# Designing an antibody Fv against ComFB

The target is competence protein ComFB from Bacillus subtilis: MLVNSKEIVMKELLDRYMDQLHMACTCQVCQNDVLALSLNKVSPSYVTDFKKIAYTKAELVDKQKNTAMLVILAESAAVVSESPSDLCQTKQEEAFIN

The starting Fv, numbered sequentially along each chain: VH: QVQLVQSGAEVKKPGASVKVSCKASGYTFTDYYINWVRQAPRQGLEWMGMIDPDDGSTRYAQKFKDRVTMTRDTSTSTVYMELSSLRSEDTAVYYCARMTKIYPLFYFRYWGQGTLVTVSS VL: DIVMTQTPLSLSVTPGQPASISCRSSESLLNSDGFNFLYWYLHKPGQPPQLLIYLVSFRASGVPDRFSGSGSGTDFTLKISRVEAEDVGVYYCMQSFSYPYTFGGGTKVEIK

Backbone model:
């Protein structure tokens, strides 16, 4: 297998801090937009072994190593909340009603 | 664009009250805190307090607690700061500033232009 | 209240030369998640304060990379690698670790 371990770490951070990010919409489209913006601002860490994924998750326990990623995630959440994609499920539902 | 536009300069006598407005535009008004910061002549910046425009809840610096009231009107996207029992040392430029509710981003990115309040005896 | 102490009170800097401003807090600004709630603002006459640096070392949008911040706990530093004429003003550190939010006394930066 080949996976960018930063995708797993960023997803874990998003899930852990979702309530504190105050996203205007938490639909899967908005979550993916936040993840995409965030991942494009971090260096990737590709792995081919499940054991190496565990090492990346262990870095989440080191709070100083995680602070930069959480700042990036929070800033991305702010951007998406102010300008949700046209694919946003809340926007699609509101457009349909009108 | 995010904008905070404050009401104009005021001249007041000691013992009076002043009410400064801060009209927000370019964003969802209830999603952000509004803070008030002042600067007296030849002095530094001083935080006075903040309001959550969503529910109207407030937090005031202890120094101002008995004299300051912050309110909002969601229909006009405007916050108000009222300072009562004015003294000459309340002469200052008063700023409103927006702060995101998003942890850990608690800083003042957008500021109003400032309102000069002069208290003269 | 957390007292924020800035040094020096003023700087007179030759254009193109570096400048360094110190900010010390009376209590640690470091929280359990590893964030230091420390910010730098520039206040130019006739303008509102401008955010330069947030959370010690992150530059706000539009702030040139000649500005950098460092520090942790109670000791923080703002550096300007090459001072330009537009950098003149009063620099303030601020904490949002606990209420009330408090500012340093300011450091005036001038061109000589």
């Amino acid at each position: 297998m080949l996976v960018n371990s930063k995708e797993i770490v960023m997803k874990e951070l998003l899930d852990r801090y979702m309530d504190q990010l105050h996203m205007a919409c938490t639909c899967q489209v908005c979550q993916n937009d936040v993840l995409a913006l965030s991942l494009n601002k971090v260096s990737p860490s590709y792995v081919t072994d499940f054991k190496k994924i565990a090492y990346t998750k262990a870095e989440l326990v080191d709070k100083q190593k995680n602070t930069a990623m959480l700042v990036i995630l929070a800033e991305s959440a702010a951007v998406v909340s102010e300008s949700p994609s046209d694919l946003c499920q809340t926007k699609q539902e509101e457009a349909f009603i009108n | 664009q995010v904008q905070l536009v404050q009401s104009g300069a005021e001249v007041k006598k000691p013992g009076a009250s002043v009410k400064v407005s801060c009209k927000a535009s370019g964003y969802t008004f209830t999603d952000y805190y509004i803070n008030w910061v002042r600067q007296a002549p030849r002095q530094g910046l001083e935080w006075m307090g903040m309001i959550d425009p969503d529910d109207g809840s407030t937090r005031y610096a202890q120094k101002f607690k008995d004299r300051v009231t912050m309110t909002r009107d969601t229909s006009t996207s405007t916050v108000y700061m009222e300072l009562s029992s004015l003294r000459s040392e309340d002469t200052a430029v008063y700023y409103c500033a927006r702060m995101t509710k998003i942890y850990p981003l608690f800083y003042f990115r957008y500021w109003g232009q400032g309102t000069l309040v002069t208290v003269s005896s | 209240d957390i007292v924020m102490t800035q040094t020096p009170l003023s700087l007179s800097v030759t254009p193109g030369q570096p400048a360094s401003i110190s900010c010390r807090s009376s209590e640690s600004l470091l929280n359990s998640d590893g964030f230091n709630f420390l910010y730098w603002y520039l206040h130019k006459p006739g303008q509102p304060p401008q955010l330069l640096i947030y959370l010690v070392s992150f530059r706000a949008s539009g702030v040139p990379d000649r500005f950098s911040g460092s520090g942790s706990g109670t000791d923080f530093t703002l550096k300007i690698s090459r001072v330009e004429a537009e950098d003149v003003g009063v620099y303030y550190c601020m904490q949002s670790f606990s209420y009330p939010y408090t500012f340093g006394g300011g450091t005036k930066v001038e061109i000589k």

All structures and binding effects described here are predicted by computation rather than measured.

## Design 1: heavy Y103->F

Heavy Y103, in CDR-H3, rests against target Y17 and Q20, and its backbone hydrogen-bonds to that of Q20. Removing its hydroxyl is predicted to improve binding, and this design becomes the parent for further mutations. Phenylalanine keeps those contacts and adds target L70, suggesting that a less polar ring settles better here.

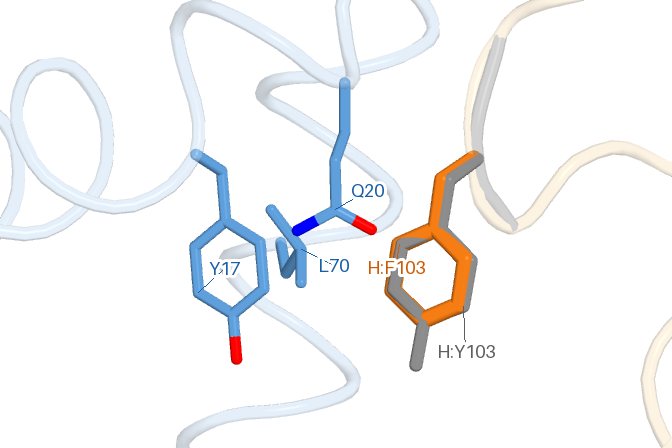
Heavy Y103->F, with the old side chain gray, the new one orange, and target Y17, Q20 and L70 blue. Here and below, any dashes link polar atoms that lie close in one sampled model; the discussion ignores those that don't recur across predictions.

## Design 2: heavy Y27->R, light D33->V

Heavy Y27 in CDR-H1 has no stable target contact, while light D33 in CDR-L1 touches and hydrogen-bonds to target Y17. Predicted binding is essentially unchanged, so the parent stays. The arginine forms a salt bridge with target E82, but the valine loses the hydrogen bond and only grazes the target. Gain and loss may cancel.

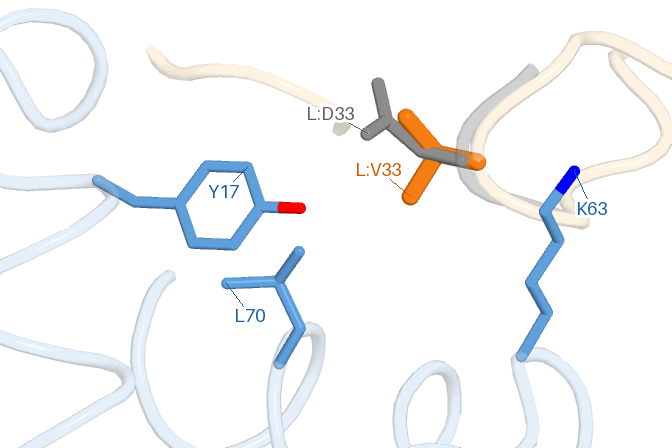
Light D33->V beside target Y17, K63 and L70.

## Design 3: heavy I102->T, light F35->V

Heavy I102 in CDR-H3 contacts target L21, A74 and A78, and light F35 in CDR-L1 covers target T67, L70 and V71. The pair scores above the parent and is carried forward.

Threonine gives up target A78 but hydrogen-bonds to the backbone of L21, while valine merely brushes target T67 and L70. The new bond may explain the gain, though this design alone cannot separate the mutations.

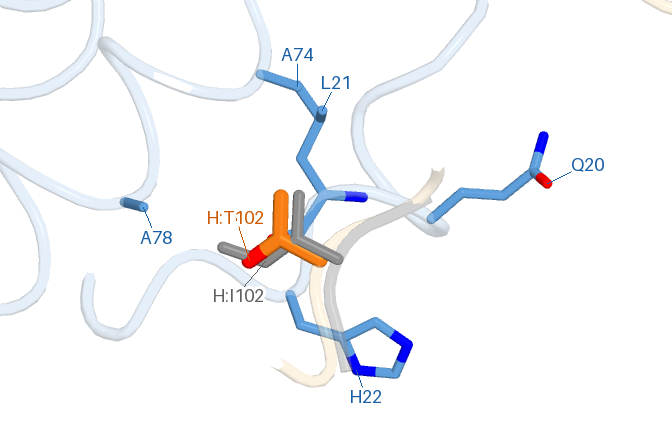
Heavy I102->T among target L21, A74 and A78.

## Design 4: heavy T102->I

Heavy T102, which bonds to the target L21 backbone and touches L21 and A74, reverts to isoleucine while light V35 remains. The design ranks far lower and is dropped. Isoleucine regains target A78 but has no hydroxyl to offer, so the hydrogen bond appears to be worth more than the extra nonpolar contact.

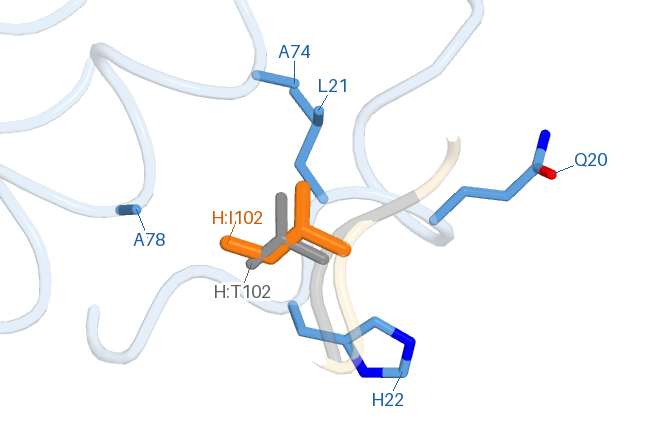
Heavy T102->I with target L21, A74 and A78.

## Design 5: heavy R98->Y, light F58->I

Heavy R98 in CDR-H3 forms a salt bridge with target E82, and light F58 in CDR-L2 lies against target A68 and V71. By the model, the double mutant is much less likely to bind, and it is discarded. It cannot be placed reliably on the target, so its contacts are unknown. Losing the charge, the light-chain ring or both could be responsible.

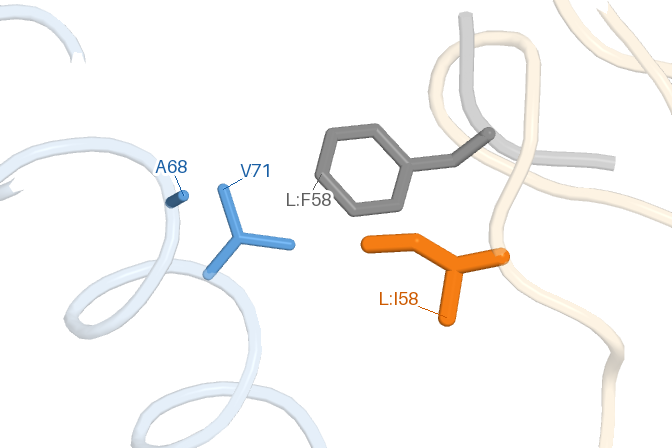
Light F58->I with target A68 and V71.

## Design 6: light F58->Y

This mutation adds a hydroxyl to light F58, the ring over target A68 and V71. The design scores level with the parent and is not kept. Tyrosine still touches target V71 and hydrogen-bonds to T67 and the A68 backbone. Losses elsewhere, including the bond from heavy Y32 to target E82, may offset this. Heavy D31 also ends up near the like-charged target E82.

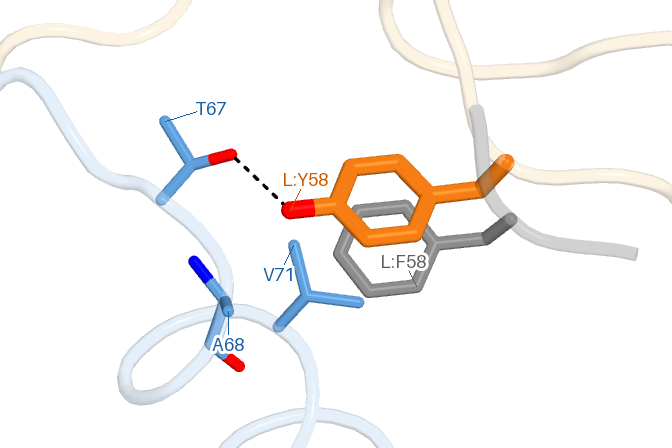
Light F58->Y beside target T67, A68 and V71.

## Design 7: heavy D31->G

Heavy D31 in CDR-H1 makes no lasting contact with the target. With glycine there, predicted binding is improved, giving a new parent. Glycine makes no steady contact either, but heavy T28 now hydrogen-bonds to target E82, and light L30 reaches target Q64. Removing a negative charge, or freeing the backbone, may let the loop approach the glutamate.

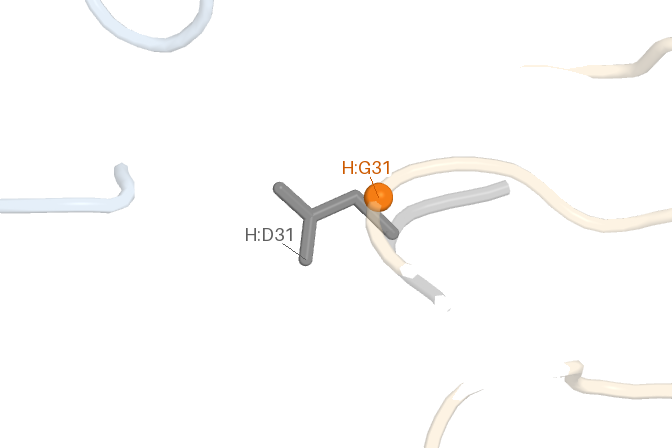
Heavy D31->G, with no target residue near enough to draw.

## Design 8: light D33->M, light G34->H

In this parent's CDR-L1, light D33 hydrogen-bonds to target Y17 and forms a salt bridge with K63, while the light G34 backbone bonds to target T67. Together the mutations are predicted to impair binding severely, and neither is retained.

Methionine touches target Y17 and Q20 but loses both polar interactions. Histidine keeps the backbone bond and adds a hydrogen bond to target K63. Losing the aspartate is a plausible cause, though either mutation could contribute.

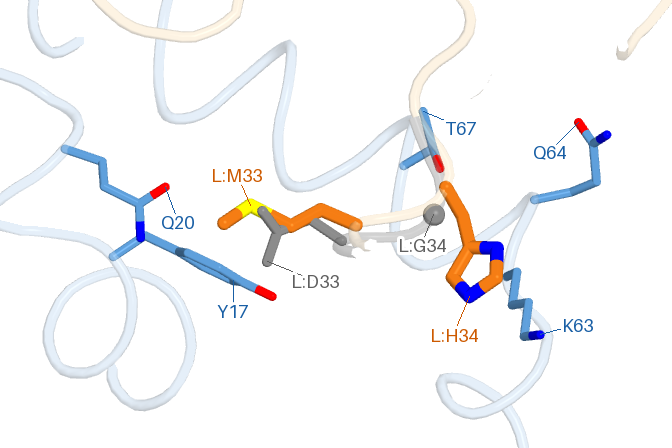
Light D33->M and G34->H with target Y17, Q20, K63, Q64 and T67.

## Design 9: heavy F103->H

Heavy F103 sits against target Y17 and Q20 and pairs with the Q20 backbone. Histidine scores far below the parent and is rejected. It keeps the same contacts, so these do not explain the drop. A smaller, more polar ring may suit the site poorly, and losses elsewhere include the salt bridge between light D33 and target K63.

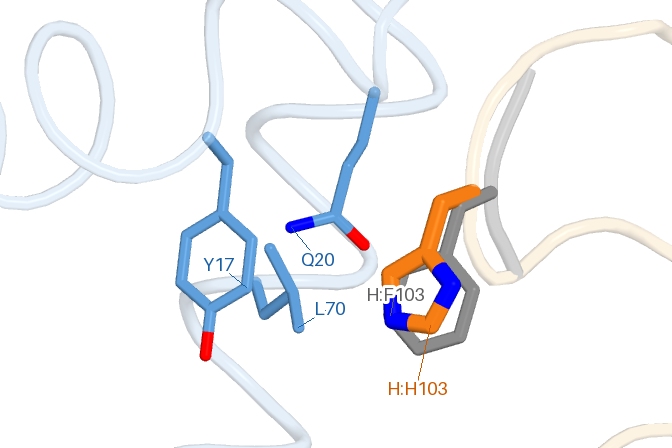
Heavy F103->H near target Y17, Q20 and L70.

## Design 10: light G34->H

Light G34, whose backbone bonds to target T67, is now mutated alone. The design ranks about the same, and the parent stands. Histidine preserves that bond and contacts target K63 and Q64, while light D33 loses its salt bridge. The drop in design 8 therefore probably comes from light D33->M, alone or combined with the histidine, and involves more than the salt bridge.

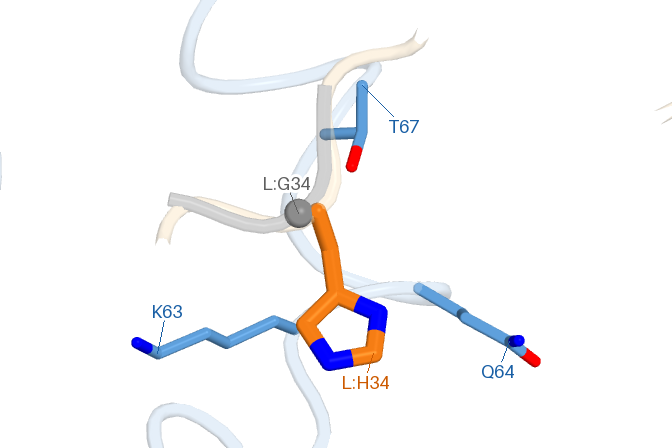
Light G34->H beside target K63, Q64 and T67.

## Design 11: heavy F103->Y, light F58->Y

Two rings gain hydroxyls: heavy F103, against target Y17 and Q20, and light F58, against target A68 and V71. The result ranks slightly higher and becomes the parent.

Heavy Y103 adds target L70, while light Y58 touches only target V71. The contacts do not clearly explain this small gain, and neither mutation can be credited alone. Given design 1, the preference between phenylalanine and tyrosine at heavy 103 may depend on the surrounding sequence.

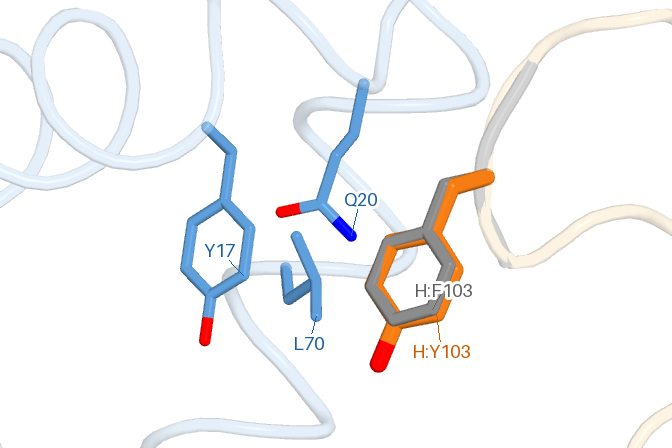
Heavy F103->Y with target Y17, Q20 and L70.

## Design 12: heavy T102->W

Tryptophan replaces the small heavy T102, which touches target L21 and A74 and bonds to the L21 backbone. Predicted binding is sharply reduced, so threonine stays.

Tryptophan also bonds to that backbone, but trades target A74 for H22 and A78. Heavy K101 loses its contact with target H22, and heavy T28 its backbone bond to target E82. The bulk probably displaces neighbors, so size seems to matter alongside hydrogen bonding.

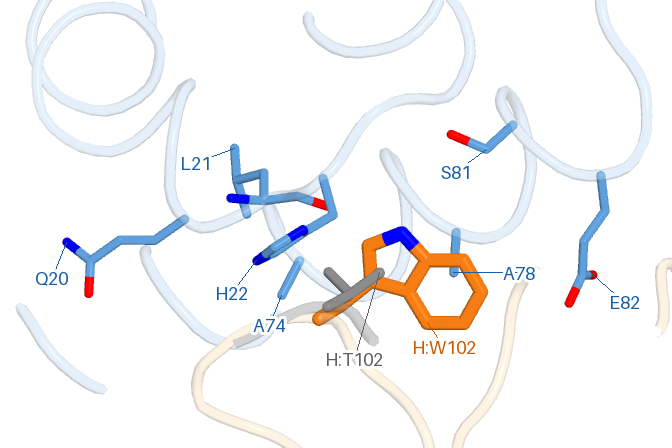
Heavy T102->W among target L21, H22, A74, A78 and E82.

## Design 13: light V35->F

Light V35, which only skims target T67 and L70, reverts to phenylalanine. Predicted binding is about unchanged, and valine remains. The ring covers target T67, L70 and V71, but heavy Y103 loses target L70, possibly an even trade. With design 4, this points to heavy T102 as the source of the gain in design 3.

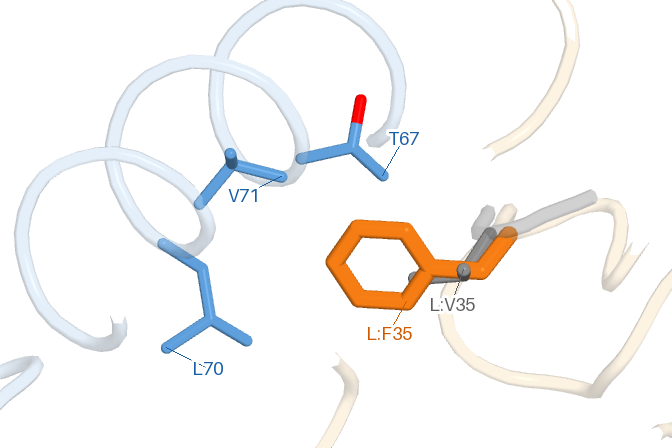
Light V35->F beside target T67, L70 and V71.

## Design 14: heavy Y32->K

Heavy Y32 in CDR-H1 hydrogen-bonds to target E82. The lysine variant is about as likely to bind as the parent, by the model, and is not adopted. A salt bridge replaces the hydrogen bond, suggesting that this glutamate accepts either kind of partner.

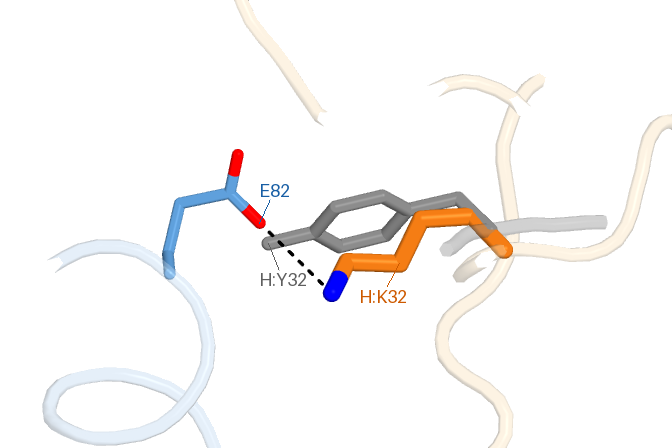
Heavy Y32->K with target E82.

## Design 15: heavy G31->D, heavy T102->I

Both mutations restore starting residues. Heavy G31 has no stable contact, while heavy T102 touches target L21 and A74 and bonds to the L21 backbone. The design scores far below the parent and is set aside.

Isoleucine again gains target A78 at the cost of the hydrogen bond, and heavy T28 loses its backbone bond to target E82, although the aspartate makes no steady contact. This agrees with designs 4 and 7, but each mutation's share is unknown.

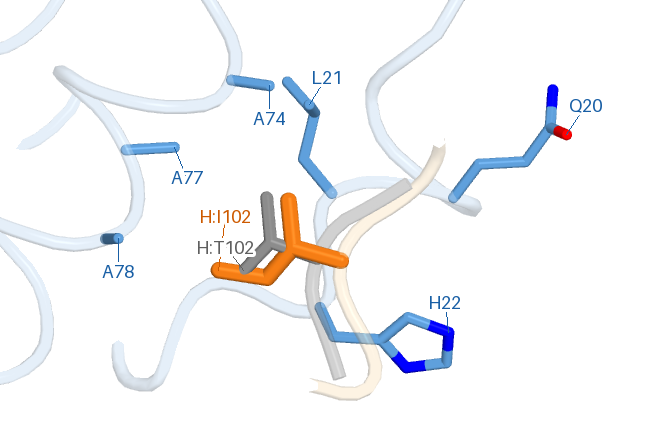
Heavy T102->I near target L21, A74 and A78.

## What the predictions favor

The best overall is design 11, which ranks far above the start and has a moderately confident predicted interface. It carries heavy D31->G and I102->T, and light F35->V and F58->Y.

Its sequence: VH: QVQLVQSGAEVKKPGASVKVSCKASGYTFTGYYINWVRQAPRQGLEWMGMIDPDDGSTRYAQKFKDRVTMTRDTSTSTVYMELSSLRSEDTAVYYCARMTKTYPLFYFRYWGQGTLVTVSS VL: DIVMTQTPLSLSVTPGQPASISCRSSESLLNSDGVNFLYWYLHKPGQPPQLLIYLVSYRASGVPDRFSGSGSGTDFTLKISRVEAEDVGVYYCMQSFSYPYTFGGGTKVEIK

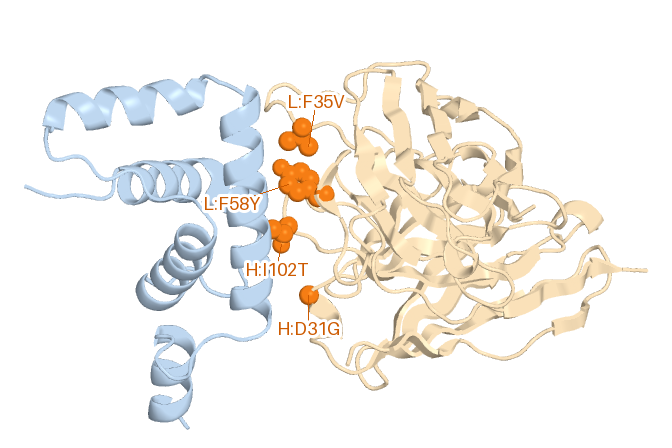
The final complex, with the target pale blue, the binder pale orange and side chains that differ from the start as orange spheres.

In CDR-H3, the predictions favor a small hydrogen-bond donor at heavy 102, facing the target L21 backbone, and phenylalanine or tyrosine at heavy 103, against target Y17 and Q20. Near target E82, they favor glycine at heavy 31 and accept tyrosine or lysine at heavy 32.

Light D33 supplies a polar partner for target Y17, while light 35 tolerates valine or phenylalanine, and light 58 phenylalanine or tyrosine. Heavy L105 and light Y54 contact target E75 but are untested.

The model disfavors isoleucine or tryptophan at heavy 102, histidine at heavy 103 and aspartate at heavy 31. It also argues against combining heavy R98->Y with light F58->I, or light D33->M with light G34->H.